Fitting a nanobody to YojE

The surface of Bacillaceae YojE that this nanobody covers is mostly helical, with hydrophobic side chains lying among charged and polar ones.

Target sequence: MNISELLASYRSLWINRKLPVEDGEEKTLLQAIKKDLKDELTHPRLRKNSADKFLAATKRIMNSSLEDNVKLHLIKLHLLVLDEVKDK

Starting nanobody: QVQLQESGGGTVQPGGSLKLSCSAAPETDYSIILMGWFRQAPGQEREFVAGIAWENGSTYYADSVKGRFTISRDNAMNAVYLQMNSVKAEDTAVYYCAAIIVSYPGGRLTVGLYWGQGTQVTVSS

Structure prediction before any mutation:
């Protein structure tokens, strides 16, 4: 599965997010996942921890119409990013 | 298909210890991606407790349990354990095992999120 397909699939999980590509598709995807897991769009005092955000993201992916191989890749990418940010 | 079997719940005194276990029944070819524990107290939303990634062994903990709970795994048994030490009244909840598992029923890749039935932990004198 190529990065363009993964990014398109990730965009399909959201109604309101455009995720414009600025520095390449892989960086765009990983930064979007990182911002979501860090809850950066929420006021700092109200932010959920990254593990709760990971569960929410996993449920979003699992409830989607994406093919299972795509779901697996997206979940693994989220886990990679979670490991990077897990002390939020 | 895949079933999670939990055990180890019960009553424990404040400051005491309890160990929870959860295993995935080995019925077909499958691979665990992530296993862990959530809990739910009466009137509360289900909250994350601890998790472990199967590939690299990385562990994850809710802030409320860091330093008191330890998650571990047994790859041969496809099992995860939650060692609960220095338990507090606020740890009283139904504890649910959860897992993300990849399997190949009929040769077709399937990714699922699975939950156990829950095991009660009660911290009381």
């Amino acid at each position: 599965m190529n990065i363009s397909e993964l990014l398109a699939s990730y965009r399909s999980l959201w109604i309101n997010r455009k995720l414009p590509v600025e520095d390449g598709e892989e960086k765009t995807l990983l930064q979007a996942i990182k911002k979501d897991l860090k809850d950066e769009l929420t006021h700092p005092r109200l932010r959920k921890n990254s593990a709760d955000k990971f569960l929410a993201a996993t449920k979003r992916i699992m409830n989607s119409s994406l093919e299972d191989n795509v779901k697996l890749h997206l979940i693994k990418l989220h886990l990679l990013v979670l490991d990077e940010v897990k002390d939020k | 298909q895949v079933q999670l079997q939990e055990s180890g719940g019960g009553t424990v005194q404040p400051g005491g210890s309890l160990k929870l276990s959860c295993s995935a029944a080995p019925e077909t070819d499958y691979s665990i991606i992530l296993m862990g524990w959530f809990r739910q107290a009466p009137g509360q939303e289900r909250e994350f407790v601890a998790g472990i990634a199967w590939e690299n062994g990385s562990t994850y903990y809710a802030d409320s349990v860091k330093g008191r709970f330890t998650i571990s795994r047994d790859n041969a048994m496809n099992a995860v354990y939650l060692q609960m030490n220095s338990v507090k009244a606020e740890d009283t909840a139904v504890y649910y095992c959860a897992a993300i598992i990849v399997s190949y029923p009929g040769g077709r890749l399937t990714v699922g999120l699975y939950w156990g039935q829950g095991t009660q932990v009660t911290v009381s004198s």

Every structure and binding verdict here comes from computation, and none from experiment. Numbering runs sequentially along each chain rather than by an antibody scheme. All changes are in the binder, and each variant is built on and compared with the incumbent, the best design so far.

Problem. Binder Ala53 in CDR2 touches target Leu79. Binder Val111 in CDR3 contacts target Met62, Asp68 and Leu72, with a backbone hydrogen bond to Asp68. What does p.Ala53Gly/p.Val111Trp do?

Solution. Predicted binding is weaker, and no reliable pose emerges. Lost alanine packing or tryptophan crowding could each be responsible.

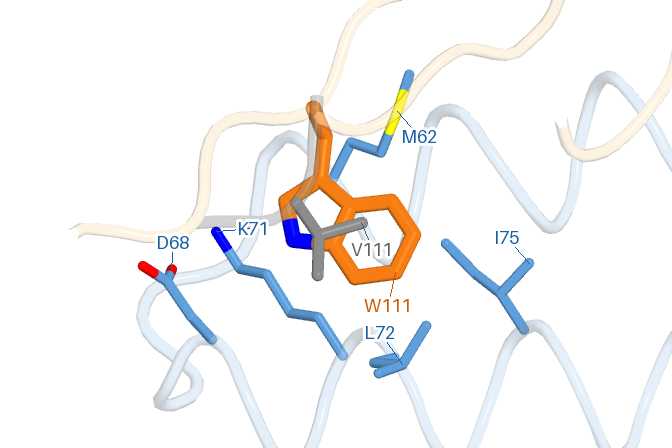
The p.Val111Trp site with target Met62, Asp68 and Leu72; close-ups show old side chains gray, new ones orange and target residues blue. Throughout, dashed lines are the polar contacts of just the one model drawn; a bond that most other predictions lack is treated as absent in the text.

Problem. Binder Leu113 in CDR3 grazes target Lys59 and Met62. How does p.Leu113Val fare?

Solution. Predicted binding is essentially unchanged, so the incumbent stays. Valine rests against target Met62 while binder Tyr60 loses target Leu79, perhaps an even trade.

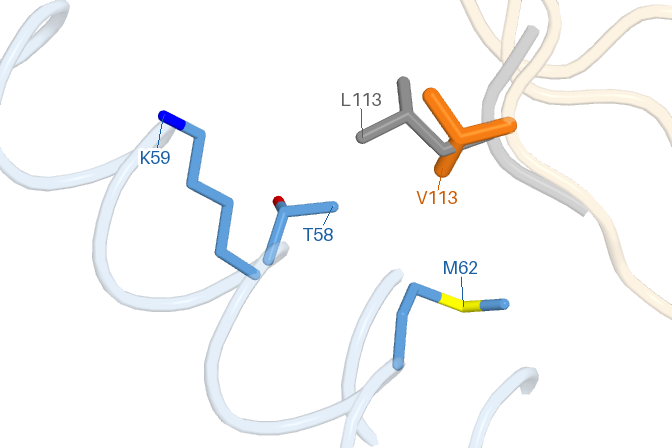
The p.Leu113Val site with target Thr58, Lys59 and Met62.

Problem. Binder Ile100 in CDR3 contacts target Thr58 and Ile75, while binder Val111 meets target Met62, Asp68 and Leu72. What follows from p.Ile100Trp/p.Val111Lys?

Solution. The pair is predicted to impair binding and yields no dependable pose. Bulk or charge may suit these largely hydrophobic surroundings poorly, but the effects are not separated.

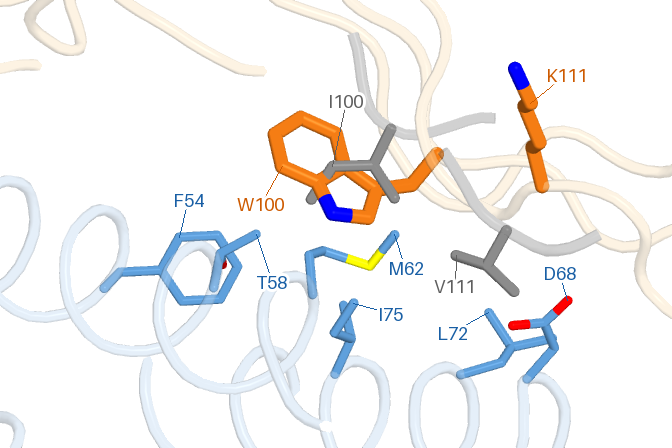
The p.Ile100Trp/p.Val111Lys sites with target Thr58, Met62, Asp68, Leu72 and Ile75.

Problem. Binder Asn56 in CDR2 has no lasting contact with the target. Does p.Asn56Thr matter?

Solution. The modelled interface improves, and this variant becomes the incumbent. Threonine makes no stable contact either, but binder Tyr60 gains a hydrogen bond to target Asp83. The effect may be indirect, through loop shape.

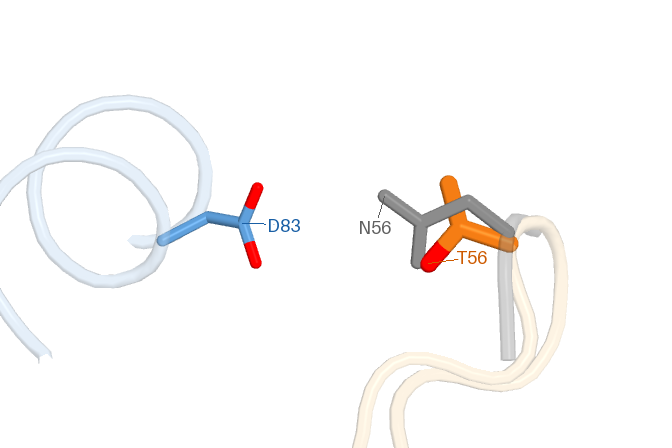
The p.Asn56Thr site with target Asp83.

Problem. In this incumbent, binder Leu113 lies against target Met62. What comes of p.Leu113Glu?

Solution. Predicted binding is stronger, and the change is kept. Glutamate only brushes Met62. Binder Leu34 and Phe48 gain packing against target Leu79 and Leu55 respectively, and binder Asp63 hydrogen-bonds to target Asn49. Meanwhile binder Tyr60 loses target Leu79, and binder Ile100 loses target Thr58 and Ile75. This suggests that the nanobody settles differently as a whole.

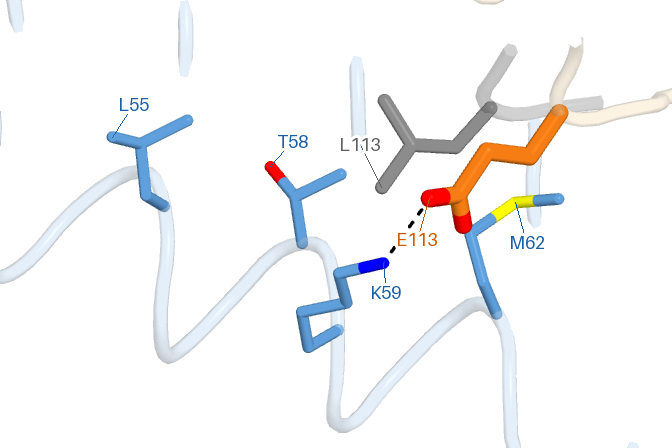
The p.Leu113Glu site with target Leu55, Thr58, Lys59 and Met62.

Problem. Binder Leu109 in CDR3 leans on target Asp68. How does p.Leu109Tyr compare?

Solution. The modelled interface deteriorates sharply. Tyrosine meets target Asn69 and Leu72 instead, and binder Ile100 regains target Thr58. The ring may displace the loop, though the contacts do not explain so large a loss.

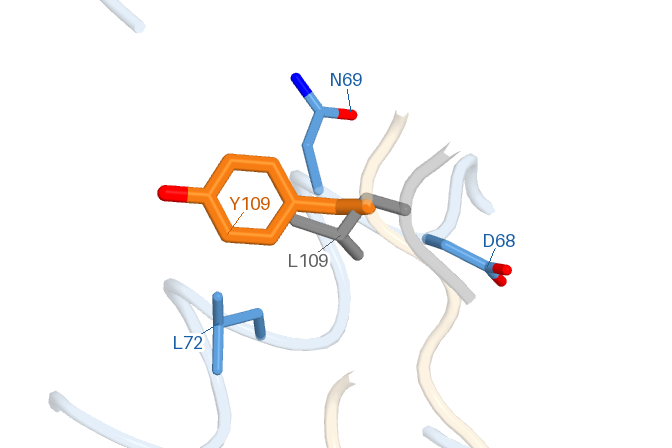
The p.Leu109Tyr site with target Asp68, Asn69 and Leu72.

Problem. Binder Thr59 in CDR2 makes a backbone hydrogen bond to target Lys86, and binder Val111 still meets target Met62, Asp68 and Leu72. What does p.Thr59Asp/p.Val111Leu do?

Solution. The pair is expected to enhance affinity, and both changes carry forward. Backbone hydrogen bonds persist at both positions. Aspartate adds a salt bridge to target Lys86, leucine also reaches target Lys71, and binder Leu109 picks up target Asn69. Charge pairing and fuller packing are both plausible contributors.

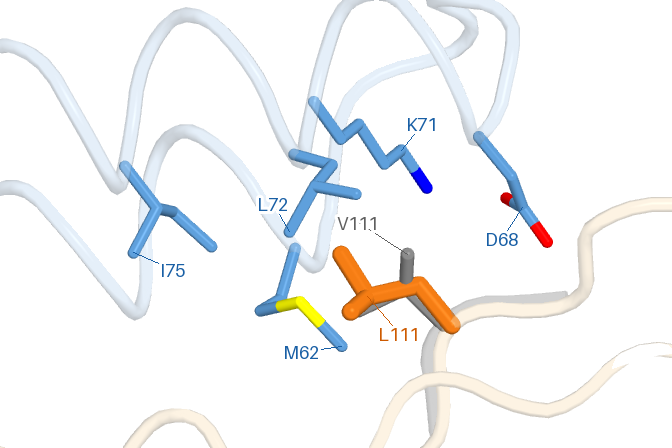
The p.Val111Leu site with target Met62, Asp68, Lys71 and Leu72.

Problem. Binder Tyr60 in CDR2 rests on target Leu82 and Lys86, and binder Gly112 in CDR3 skims target Met62. What about p.Tyr60Glu/p.Gly112Leu?

Solution. This variant is expected to be a much weaker binder and has no trustworthy pose. Glutamate may sacrifice ring packing and repel target Asp83, or leucine may strain the loop.

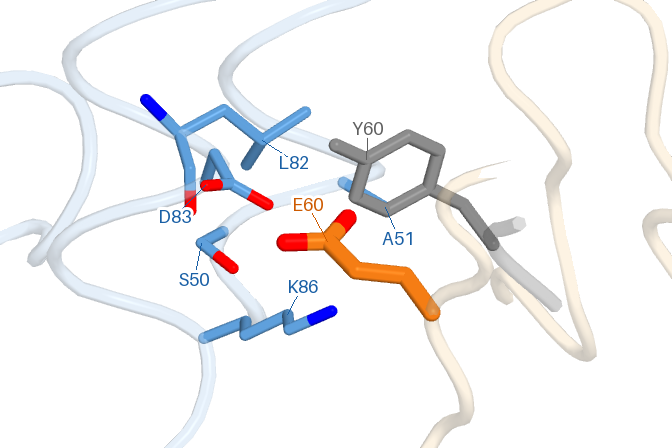
The p.Tyr60Glu site with target Ala51, Leu82, Asp83 and Lys86.

Problem. Starting from those same contacts of binder Tyr60 and Gly112, how does p.Tyr60Leu/p.Gly112Arg fare?

Solution. Predicted binding holds about level, and neither change is kept. Leucine contacts target Ala51, Phe54 and Leu82, arginine hardly reaches target Met62, and binder Ser58 gains a hydrogen bond to target Lys86. Neither the ring nor the glycine seems essential, which casts suspicion on the preceding glutamate without isolating it.

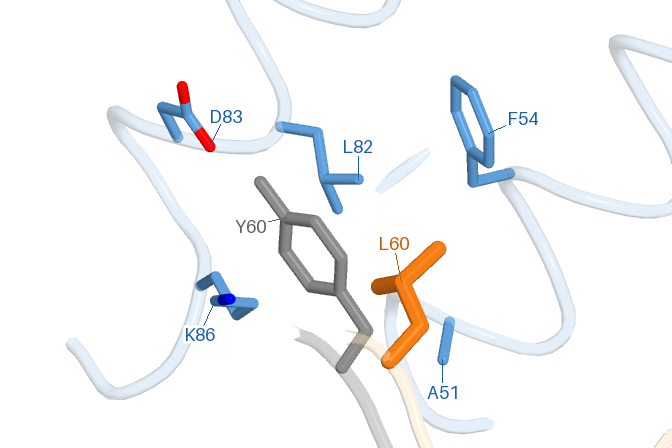
The p.Tyr60Leu site with target Ala51, Phe54 and Leu82.

Problem. Binder Leu34 in CDR1 sits against target Phe54 and Leu79. What is the effect of p.Leu34His?

Solution. Predicted binding is far weaker, with no convincing pose. Polar histidine probably pays to shed water beside hydrophobic residues that offer no hydrogen bonds in return.

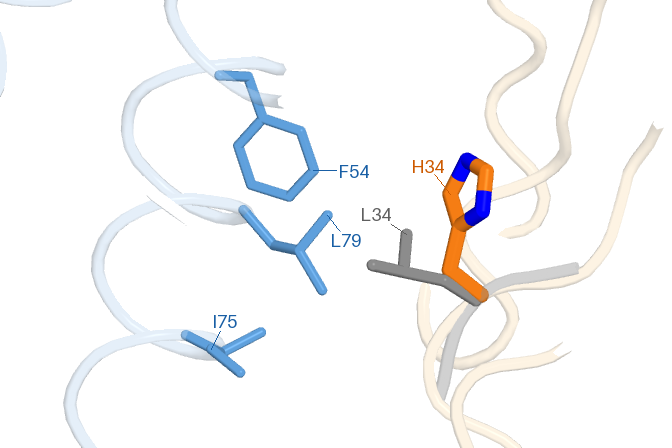
The p.Leu34His variant laid onto the incumbent's pose, with target Phe54, Ile75 and Leu79.

Problem. Binder Leu111 contacts target Met62, Asp68, Lys71 and Leu72. What happens on reverting it with p.Leu111Val?

Solution. Expected affinity is about the same, and leucine stays. Valine gives up target Lys71, and binder Leu109 loses target Asn69. These contacts appear dispensable, so binder Asp59 probably supplies most of the earlier paired gain.

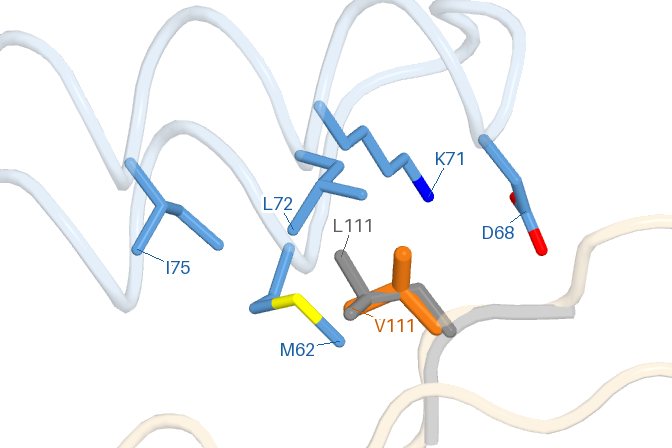
The p.Leu111Val site with target Met62, Asp68, Lys71 and Leu72.

Problem. Binder Ser58 in CDR2 hydrogen-bonds to target Asp83. How does p.Ser58Leu compare?

Solution. It is expected to reduce affinity greatly, and the binder cannot be placed with confidence. Leucine lacks the hydroxyl and likely pushes nonpolar bulk against a charged group.

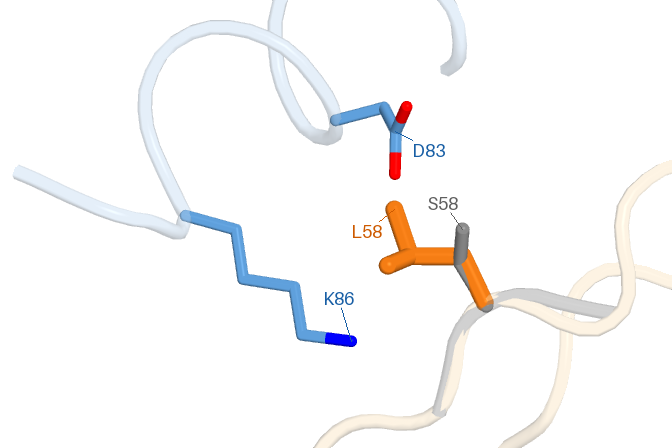
The p.Ser58Leu variant overlaid on the incumbent's pose, with target Asp83 and Lys86.

Problem. Binder Leu111 touches target Met62, Asp68, Lys71 and Leu72, with a backbone hydrogen bond to Asp68. What does p.Leu111Asn do?

Solution. The change is predicted to impair binding severely, leaving no reliable pose. Asparagine is close to leucine in size, so its polarity is the likelier cause.

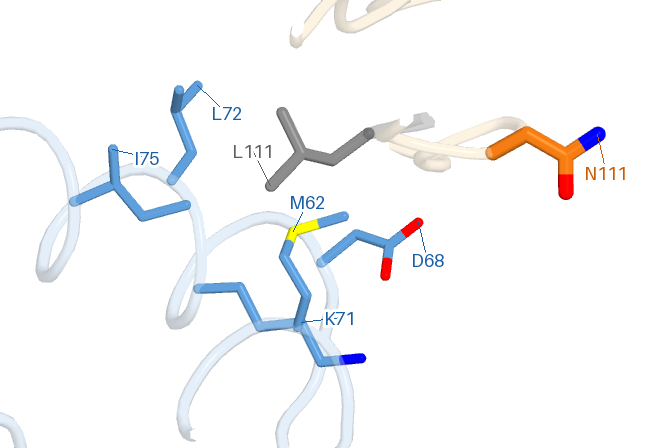
The p.Leu111Asn variant laid onto the incumbent's pose, with target Met62, Asp68, Lys71 and Leu72.

Problem. Binder Leu34 still contacts target Phe54 and Leu79. What follows from p.Leu34Phe?

Solution. The modelled interface improves, giving a new incumbent. Phenylalanine keeps the same partners, although binder Ile100 loses contact with target Met62. A larger nonpolar side chain probably fills the site better, and the histidine result suggests that a ring alone is insufficient.

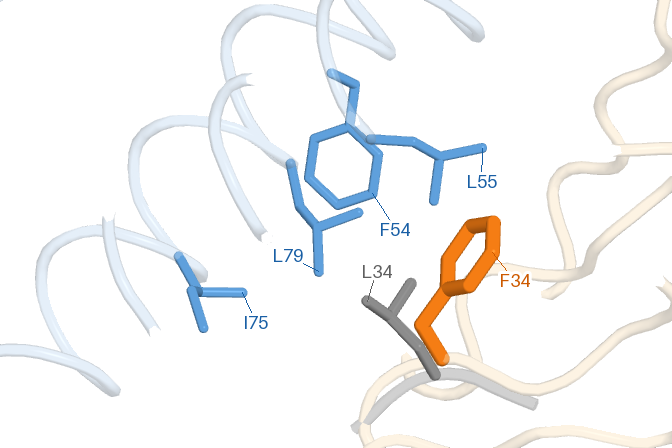
The p.Leu34Phe site with target Phe54, Leu55, Ile75 and Leu79.

Problem. Binder Ile33 in CDR1 touches target Leu72. How does p.Ile33Trp fare?

Solution. Predicted binding is much weaker, and no credible pose is found. Tryptophan is also hydrophobic, but may be too large for this space.

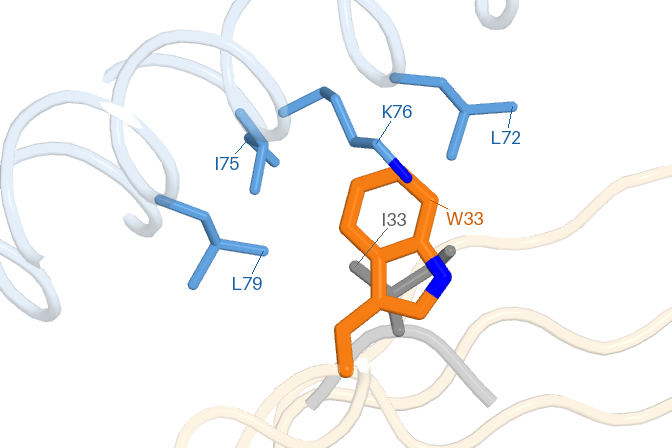
The p.Ile33Trp site with target Leu72, Ile75, Lys76 and Leu79.

Problem. Binder Leu111 lies among target Met62, Asp68, Lys71 and Leu72. What is the effect of p.Leu111Lys?

Solution. The variant is expected to be a far weaker binder, without a dependable pose. Lysine could in principle pair with target Asp68, but burying its charge near target Met62 and Leu72 probably costs more.

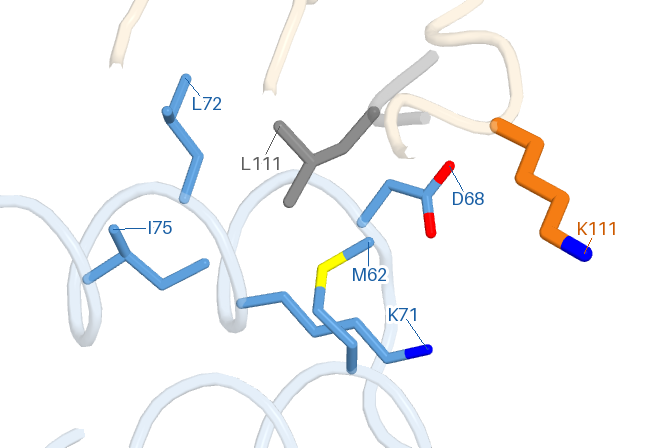
The p.Leu111Lys variant overlaid on the incumbent's pose, with target Met62, Asp68, Lys71 and Leu72.

The best design overall carries p.Leu34Phe/p.Asn56Thr/p.Thr59Asp/p.Val111Leu/p.Leu113Glu. Its predicted binding is far stronger than the starting nanobody's, and its interface is modelled with moderate confidence.

Final sequence: QVQLQESGGGTVQPGGSLKLSCSAAPETDYSIIFMGWFRQAPGQEREFVAGIAWETGSDYYADSVKGRFTISRDNAMNAVYLQMNSVKAEDTAVYYCAAIIVSYPGGRLTLGEYWGQGTQVTVSS

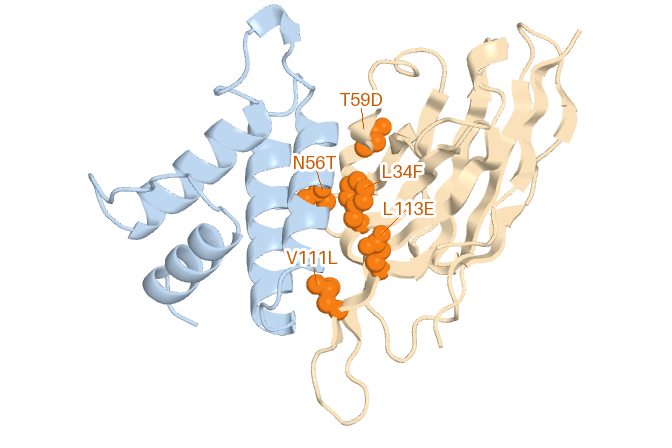
The final complex, with the target pale blue, the binder pale orange and side chains that differ from the start as orange spheres.

Against YojE, the predictions favor well-fitted hydrophobic side chains: phenylalanine at binder position 34 against target Phe54 and Leu79, isoleucine at 33 against target Leu72, leucine at 109 beside target Asp68, and leucine or valine at 111 against target Met62 and Leu72. Binder position 60 takes tyrosine, or apparently leucine, against target Leu82. Binder Phe38 and Phe48 cover target Leu55, and binder Val102 meets target Leu72, though no variant tests them.

Among polar contacts, the predictions favor binder Ser58 for target Asp83 and binder Asp59 for target Lys86, while binder Thr56 and Glu113 seem to help indirectly. They disfavor histidine at binder position 34, polar or charged side chains at 111, leucine at 58, tryptophan at 33 and tyrosine at 109.